Student: I'd like to start with the surface this binder covers. The target is a DUF3168 domain-containing protein, and an 83-residue minibinder lies across one helix, the loop after it and the neighboring strands. Here are the two chains.

Target: MSEISFNSIFDGVSLAVHAAFPAPVQVHGGEVKQGLKPGDFNVTMPTASHAQEVGSRYRRSPTLDVIYYPKRGNAECYAVADRLTAVLGSITTPEGDVVHATSCEWTITGGVLHVLVTYDHFVRVPQEHIMMETLKIEQEG

Starting binder: NSEKEIEELREEIAALKDSLKFRKTMLRKAIKRLEEVRASDDPDSEKKERRGEKRIAEIEEIIKAVEAEIRKVKRRLREVENQ

Backbone model:
């Protein structure tokens, strides 16, 4: 089976937010777009790490920024933060892999709520696959 | 005024269609994984199949909700255009 990708974690967070705040709420996917309104969410992945632990095992630490644009002010942000922290503690990717949050913190900046959630996990990078990819490139070059 | 409301509704429909496109891509990922599980000799395949089927159903419900919202906003747009 494939290892969990960064995109799959991003998708899992986006799905979790949509499930917790169903229509008419929109969940956007990062880039500035037309149609962003008060009451909407935007999900981005501003940072991640991919660090070798031992051999082919790597630790990944992607951080998701779940952004909420309030309709009325800070008080509704507190309620949304409560709901988001409850929902994002465990997410499921589209593929069905469950990933647990290892940290969650939030802040309000410029009247906008940011919930920052990190999903530490491990992946394997198979050594045989890497060696075969490198050899093929040299034969073709 | 009604010209401004029409523009806002059209922008909302465009954003909902983008959301629908992303949700359909996520559904495709879920379906592909289930096909891989069914083709494998994994000793946990029955549990993984049930999990995959549940996941597909969950994503399909989200897609249905987005499609319903598109229909609702299109209906409102027609109402405003006919005023």
């Amino acid at each position: 089976m494939s290892e969990i990708s960064f995109n799959s974690i991003f998708d899992g967070v986006s799905l979790a937010v949509h499930a917790a705040f169903p229509a008419p709420v929109q969940v956007h996917g990062g880039e500035v777009k037309q149609g962003l309104k008060p009451g909407d969410f935007n999900v981005t992945m501003p940072t991640a790490s991919h660090a070798q632990e031992v051999g082919s095992r790597y630790r990944r630490s992607p951080t998701l920024d779940v952004i909420y644009y309030p309709k009325r002010g800070n008080a509704e942000c507190y309620a949304v933060a409560d709901r988001l922290t409850a929902v994002l503690g465990s997410i499921t990717t589209p593929e069905g892999d469950v990933v647990h949050a290892t940290s969650c913190e939030w802040t309000i900046t410029g009247g906008v709520l940011h919930v920052l959630v990190t999903y530490d996990h491990f992946v394997r990078v198979p050594q045989e696959h890497i060696m075969m990819e490198t050899l093929k490139i040299e034969q073709e070059g | 005024n009604s010209e401004k409301e029409i523009e806002e509704l059209r922008e909302e429909i465009a954003a909902l269609k983008d959301s629908l496109k992303f949700r359909k891509t996520m559904l495709r990922k879920a379906i592909k994984r289930l096909e891989e599980v069914r083709a494998s000799d994994d000793p946990d395949s029955e549990k993984k199949e049930r999990r995959g089927e549940k996941r597909i159903a969950e994503i399909e419900e989200i897609i249905k909700a987005v499609e319903a919202e598109i229909r609702k906003v299109k209906r409102r747009l027609r109402e405003v255009e006919n005023q």

Which parts of that surface matter?

Tutor: Three patches sit side by side. The target's helix offers Asp11, Ser14, Leu15 and His18. Next to it come Pro24 in a loop and Gln26 in a strand. The third patch runs from Thr92 to Asp97 and mixes greasy Pro94 with acidic Glu95 and Asp97. In the starting model, the binder's first helix sends Met26 onto Leu15 and Pro94, Lys29 to Asp11 and Arg33 to Asp97. Its second helix places Arg55 at the backbone of Thr92 and Thr93, Ile59 on Leu15 and Pro94, Ile62 on His18, and Glu69 on Pro24. The structures are computer models, and whether a change helps or hurts binding is likewise a computational prediction that no experiment has checked.

Student: Take Ala30 to Ser first. Ala30 is on the binder's first helix, just grazing the target's Pro94 and Glu95. What does a small hydroxyl do there?

Tutor: Predicted affinity falls sharply, so the starting design remains the current lead. With Ser30, the model no longer settles on a docked arrangement it can trust, which leaves no new contacts to read. Serine is only slightly larger than alanine but more polar, and that polarity may suit the spot beside Pro94 poorly. Such light contacts don't really explain so large a drop.

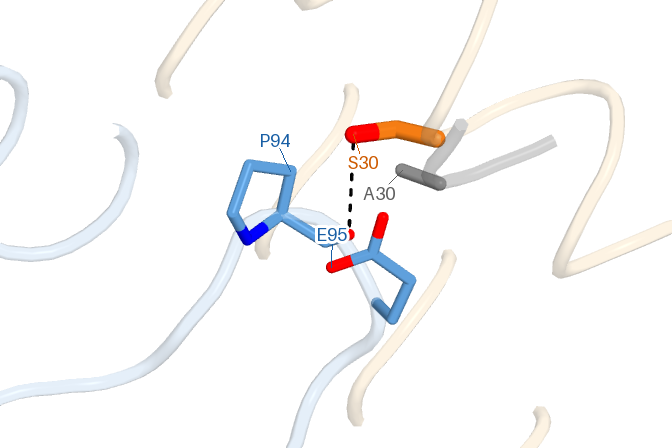
Close-up of Ala30 to Ser, with the old side chain in gray, the new one in orange and the target's Pro94 and Glu95 in blue. Throughout, dashed lines are the polar contacts of just the one model drawn; some don't hold up in repeat predictions, and the text doesn't count them.

Student: Next, Glu36 to Leu, further along the same helix. Glu36 only brushes the target's Met1. Could a greasy side chain suit a greasy neighbor?

Tutor: This mutant ranks far worse, and Glu36 stays. Leucine and methionine are chemically compatible, yet the model again finds no dependable placement for the binder. Glu36 makes too little contact for its loss to account for the result, so the cause stays open.

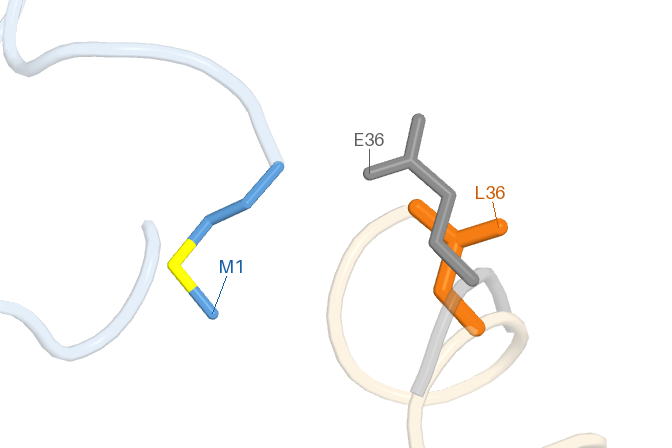
Close-up of Glu36 to Leu, with the target's Met1.

Student: What about Ala15 to Val? Ala15 is near the start of the first helix, lightly touching the target's Gln26, His28 and Gln34.

Tutor: The valine mutant ranks worse, and the current lead is unchanged. Val15 does make firmer contact, resting against His28 and Gly35, but the light touches on Gln26 and Gln34 are gone. Perhaps the bulkier side chain fits this mostly polar neighborhood less well. More contact at one residue doesn't guarantee tighter predicted binding.

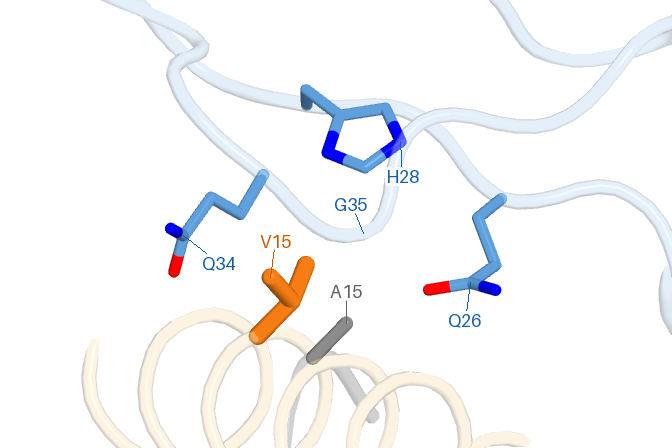
Close-up of Ala15 to Val, with the target's Gln26, His28, Gln34 and Gly35.

Student: Now Val66 to Tyr, on the second helix. Val66 grazes the target's His18. Would an aromatic ring gain something from that histidine?

Tutor: It gains the contact, but predicted affinity drops steeply, and Val66 is kept. Tyr66 sits against His18 while the whole binder shifts. Glu12 loses Lys37, Lys29 loses its packing on Glu95, and Arg33 loses its salt bridge with Asp97. A likely reading is that the large ring needs more room than valine did, at the expense of contacts elsewhere.

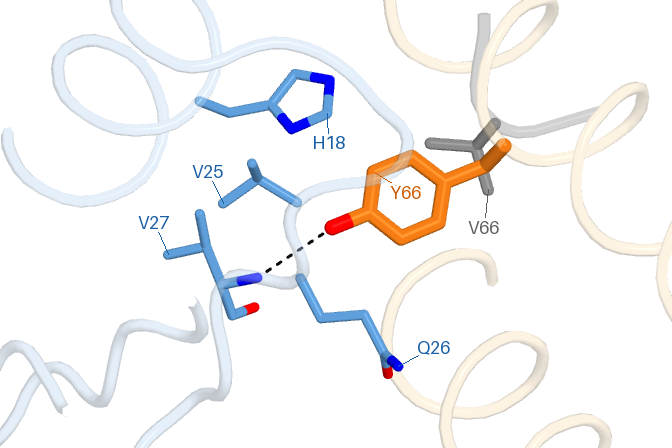
Close-up of Val66 to Tyr, with the target's His18, Val25, Gln26 and Val27.

Student: Let's turn to Arg55 to His. Arg55, on the second helix, hydrogen-bonds to the backbone of the target's Thr92 and Thr93 and packs on Thr92. Can histidine stand in?

Tutor: Not according to the prediction: the mutant ranks far worse, and Arg55 remains in the current lead. No trustworthy docked arrangement comes out of the model. Histidine is shorter and carries a ring, so it may be unable to replace arginine's reach, though without a reliable pose that is only an inference.

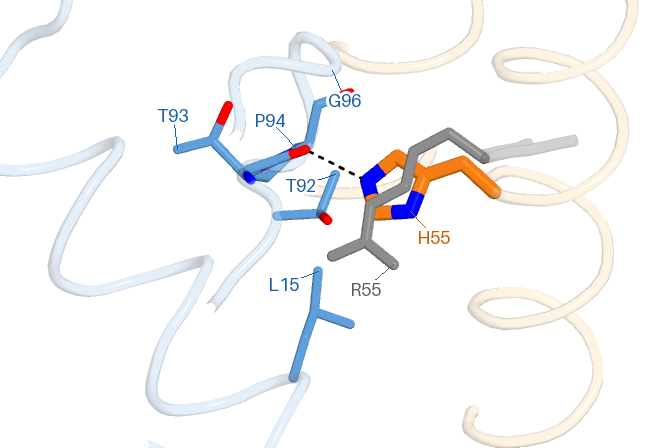
Close-up of Arg55 to His, with the target's Leu15, Thr92, Thr93, Pro94 and Gly96.

Student: Lys29 to Asp reverses a charge. Lys29 is on the first helix, in a salt bridge with the target's Asp11 and packed on Pro94 and Glu95. What follows?

Tutor: A large fall in predicted affinity, so Lys29 stays. Asp29 makes no lasting contact with the target, and the binder moves. Met26 leaves Pro94, Arg33 loses its salt bridge with Asp97, and Arg55 loses its hydrogen bond at Thr92. New contacts appear, with Ala15 on Gly35, Ser19 hydrogen-bonded to His28 and Phe22 on Phe10, but they don't rescue the ranking. The probable reason is charge: a negative side chain is poorly placed near Asp11 and Glu95.

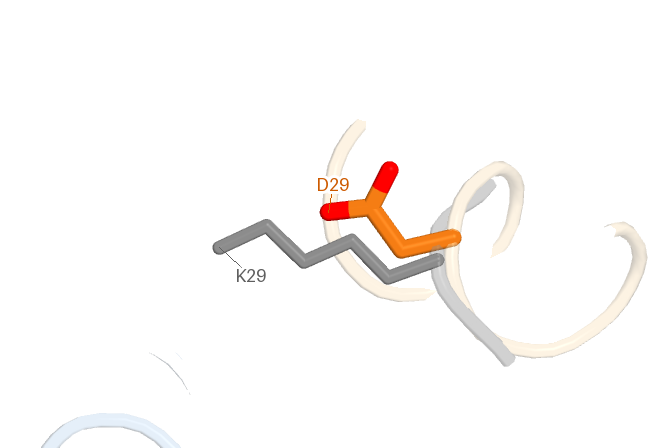
Close-up of Lys29 to Asp, with the old binder laid onto the new pose and no target residue close enough to be drawn.

Student: Then Ala65 to Ile, on the second helix, where Ala65 barely meets the target's Ala23. Does extra greasy bulk matter there?

Tutor: Yes, predicted affinity rises, and Ile65 is carried forward into the current lead. Oddly, Ile65 itself has no steady contact with the target. The binder shifts instead: Ala15 now packs on Pro24, Leu16 moves from Gln26 to Ala23, and Asp18 hydrogen-bonds to Gln26. Glu12 gives up Lys37, and Arg23 gives up its hydrogen bond to Ser14. The gain may come through this repositioning, but the contacts don't show why isoleucine causes it.

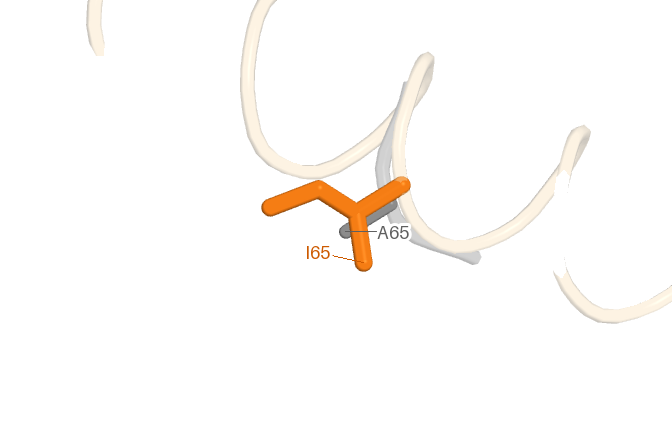
Close-up of Ala65 to Ile, with the old binder laid onto the new pose and no target residue close enough to be drawn.

Student: With Ile65 in place, consider Ser40 to Lys. Ser40 is in the loop between the helices, just touching the target's Met1.

Tutor: Predicted affinity hardly moves, and Ser40 is retained. Lys40 grazes Ser2 instead of Met1, one faint contact in place of another. An added positive charge probably has little to work with at this edge.

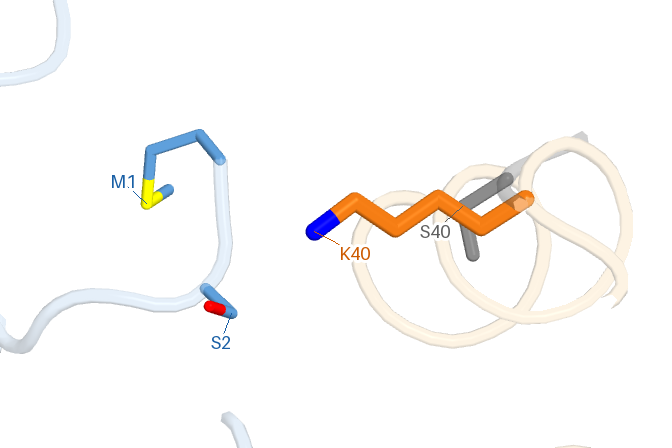
Close-up of Ser40 to Lys, with the target's Met1 and Ser2.

Student: How about Arg23 to Leu? In the current lead, Arg23 on the first helix only skims the target's Leu15, His18 and Ala19.

Tutor: The leucine mutant ranks better, so Leu23 joins Ile65 in the current lead. Leu23 packs firmly on His18. As the pose shifts, Lys29 packs on Glu95, Ile59 on Leu15 and Ile62 on Ala19. The price is Ala15 on Pro24, Leu16 on Ala23 and Asp18's hydrogen bond to Gln26. A greasy side chain plausibly suits the ground between Leu15 and Ala19 better than a charged one that had already lost its hydrogen bond.

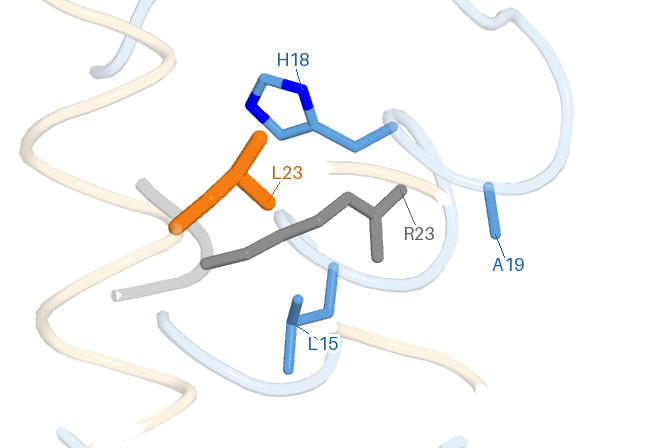
Close-up of Arg23 to Leu, with the target's Leu15, His18 and Ala19.

Student: Thr25 to Arg puts a long, charged side chain on the first helix, at a position with no steady target contact. Does it find a partner?

Tutor: It doesn't, and the mutant ranks about level with the current lead, which keeps Thr25. Arg25 has no steady contact either. Probably the side chain is simply too far from the target to matter much.

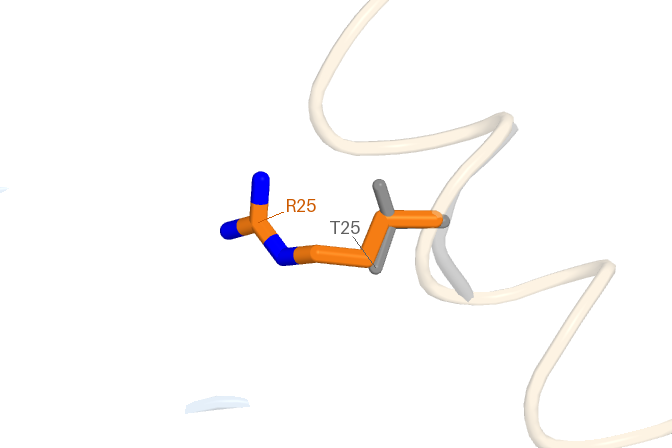
Close-up of Thr25 to Arg, with no target residue close enough to be drawn.

Student: Next is Glu69 to Ile. Glu69, on the second helix, packs on the target's Ala23 and Pro24, which look like greasy company.

Tutor: Even so, predicted affinity falls a long way, and Glu69 stays. Ile69 keeps Ala23 but loses Pro24. Elsewhere, Ile59 gains Pro94 while Lys29 loses its packing on Glu95. The glutamate's charge may be worth something here, although no target partner for it is visible.

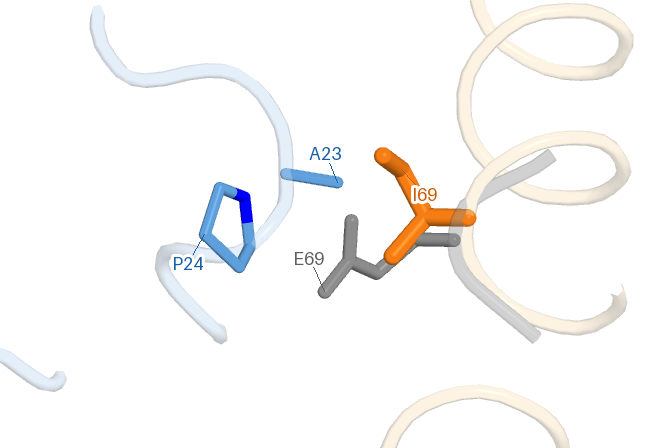
Close-up of Glu69 to Ile, with the target's Ala23 and Pro24.

Student: And Glu53 to Leu, also on the second helix but with no steady contact to the target?

Tutor: There is no real change in predicted affinity, and Glu53 is kept. Leu53 doesn't reach the target either. Phe22 loses its packing on Leu15 in this model, yet the ranking holds. The position seems to sit outside the interface, which would explain its tolerance.

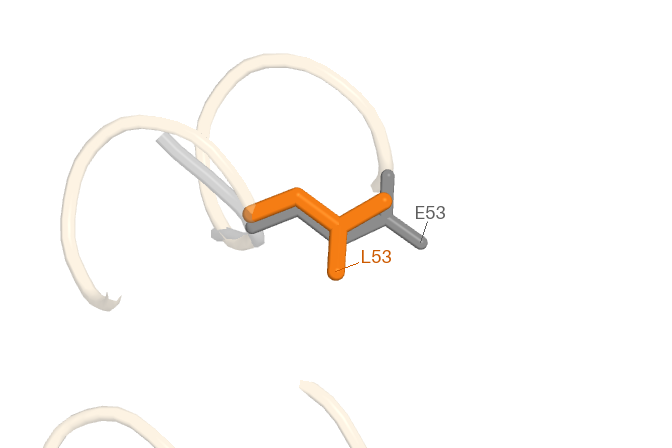
Close-up of Glu53 to Leu, with no target residue close enough to be drawn.

Student: Back to Arg55, this time Arg55 to Met. That gives up the hydrogen bonds to the backbone of the target's Thr92 and Thr93.

Tutor: Yet the mutant ranks about the same as the current lead, and arginine is retained. Met55 packs on Thr92, Thr93 and Pro94. Lys29 exchanges its packing on Glu95 for a salt bridge with it, and Ala15 loses Gln26. Greasy contact with Pro94 and its neighbors may roughly repay the lost hydrogen bonds.

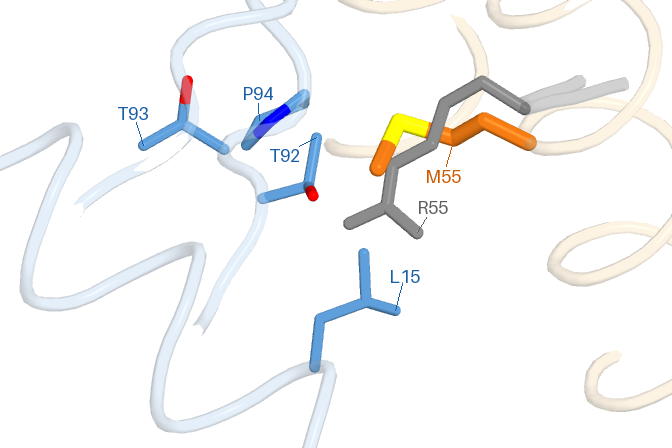
Close-up of Arg55 to Met, with the target's Leu15, Thr92, Thr93 and Pro94.

Student: Glu69 to Tyr offers a ring to the target's Ala23 and Pro24. Does that work better than isoleucine?

Tutor: The mutant still ranks worse than the current lead, though the fall is smaller than with isoleucine. Glu69 stays. Tyr69 holds both Ala23 and Pro24, so lost contact at this position can't be the reason. Phe22 does lose Leu15, but the Glu53 to Leu mutant lost that too without a penalty. What isoleucine and tyrosine share is the missing negative charge, which may be what counts.

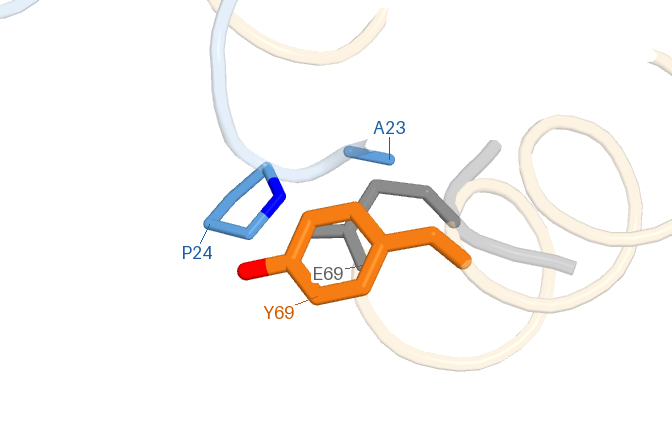
Close-up of Glu69 to Tyr, with the target's Ala23 and Pro24.

Student: Val66 to Thr is gentler than the earlier tyrosine. In the current lead, Val66 grazes the target's Ala23.

Tutor: Predicted affinity stays about where it was, and valine is kept. Thr66 touches Ala23 just as lightly. Threonine is close to valine in size, so the position seems to accept a little polarity more readily than the bulk of tyrosine.

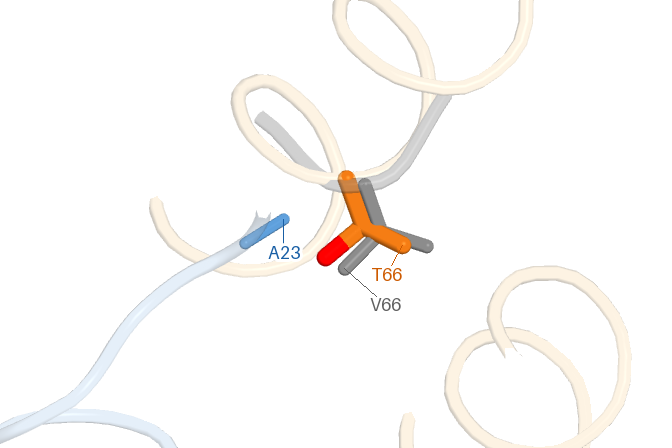
Close-up of Val66 to Thr, with the target's Ala23.

Student: Would Arg55 to Leu behave like methionine, or does the shorter side chain miss the target's Thr92 and Thr93?

Tutor: It ranks level with the current lead, as methionine did, and Arg55 remains. Leu55 packs on Pro94 alone. Lys29 again trades packing on Glu95 for a salt bridge, while Ala15 loses Gln26 and Met26 loses Leu15. Contact with Pro94 probably offsets part of what arginine provided.

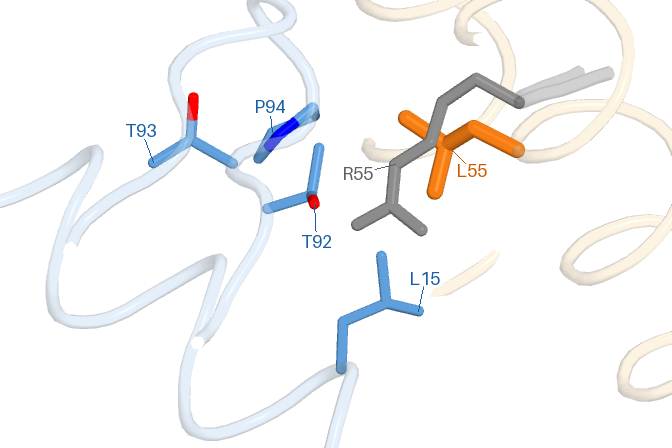
Close-up of Arg55 to Leu, with the target's Leu15, Thr92, Thr93 and Pro94.

Student: Glu11 to Asp keeps the charge but shortens the side chain. Glu11 is at the start of the first helix, skimming the target's Gln34.

Tutor: The two rank about equally, so Glu11 stays. Asp11 of the binder touches Gln34 as faintly as glutamate did. With the charge unchanged and the contact so slight, little difference is expected.

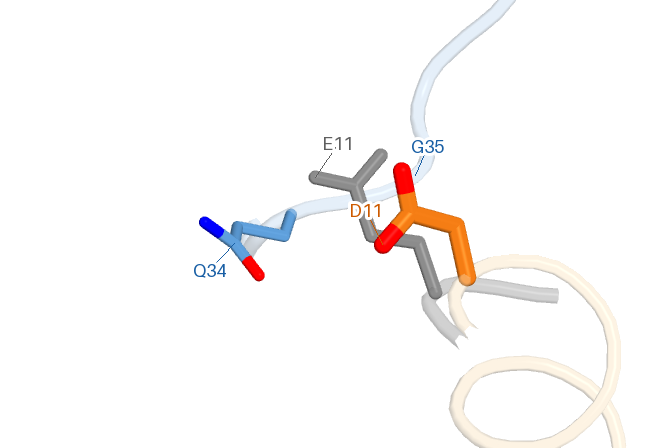
Close-up of Glu11 to Asp, with the target's Gln34 and Gly35.

Student: Ala15 to Met revisits the spot where valine was tried. Ala15 now packs on the target's Gln26. Does a longer, flexible side chain do more?

Tutor: It makes more contacts but no clear difference in predicted affinity, and alanine is kept. Met15 reaches Gln26, His28 and Gln34, and Ile59 gains Pro94. Greasy contact with mostly polar residues may add little. Valine was tested in the starting design, so the two results aren't a strict comparison.

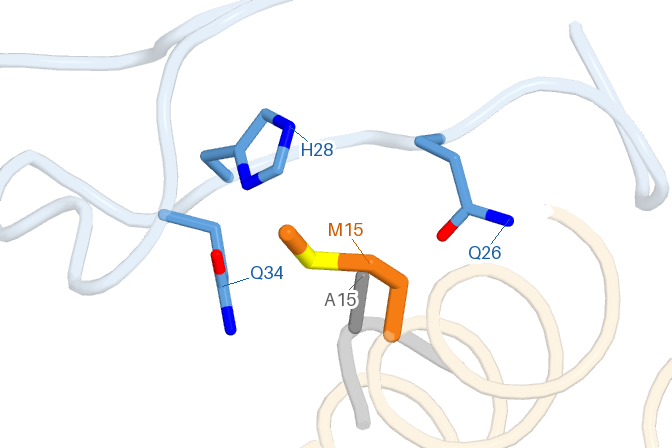
Close-up of Ala15 to Met, with the target's Gln26, His28 and Gln34.

Student: What of Arg55 to Tyr, a ring with a hydroxyl facing the target's Thr92 and Thr93?

Tutor: Predicted affinity falls sharply, and Arg55 holds its place. The model gives no reliable docked arrangement. Histidine did the same in the starting design, whereas methionine and leucine are tolerated. An aromatic ring may be what fits badly here.

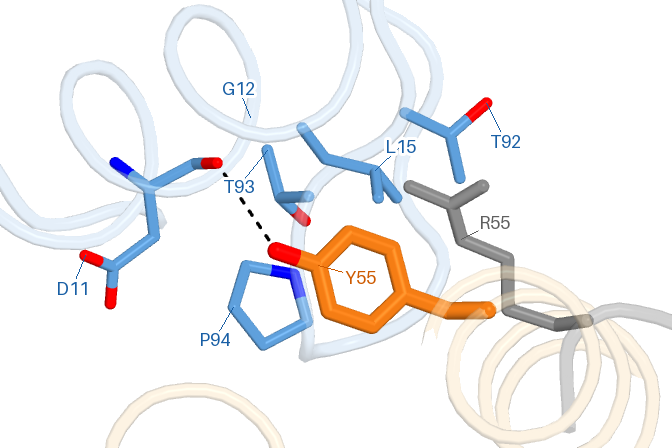
Close-up of Arg55 to Tyr, with the target's Asp11, Gly12, Leu15, Thr92, Thr93 and Pro94.

Student: So which design finishes as the best, and how does it hold the target?

Tutor: It is the one carrying Ala65 to Ile and Arg23 to Leu, and it ranks far better than the start in the predictions.

Best design: NSEKEIEELREEIAALKDSLKFLKTMLRKAIKRLEEVRASDDPDSEKKERRGEKRIAEIEEIIKIVEAEIRKVKRRLREVENQ

Its modelled interface is confident. Phe22, Leu23, Met26, Ile59 and Ile62 cover the greasy side of the target's helix, while Lys29, Arg33 and Arg55 serve the stretch from Thr92 to Asp97.

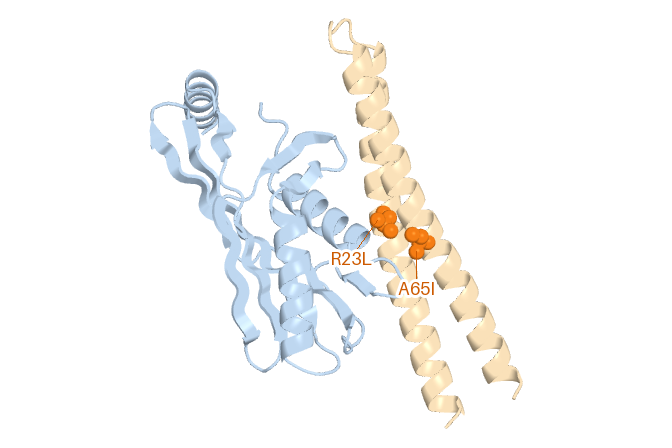
The whole final complex, with the target in pale blue, the binder in pale orange and the side chains that differ from the start as orange spheres.

Student: What, then, does this target want from a binder?

Tutor: The predictions favor greasy side chains over Leu15, His18 and Ala19, and leucine at position 23 is the tested example. Near Asp11, Glu95 and Asp97 they favor positive charge: reversing it at Lys29 is costly, while Arg33 pairs with Asp97 but was never substituted. At position 55, arginine, methionine and leucine rank alike, so the backbone hydrogen bonds look replaceable, but the aromatic rings of histidine and tyrosine are best avoided. Position 69 favors glutamate over isoleucine or tyrosine, even beside Ala23 and Pro24. Position 66 takes valine or threonine, not tyrosine. Position 15 gains nothing from valine or methionine. Isoleucine at 65 helps without touching the target, for reasons the contacts leave open, and Ala30 and Glu36 are best left alone for reasons equally unclear. Above all, judge a substitution by the whole predicted interface, because a new contact can cost several others.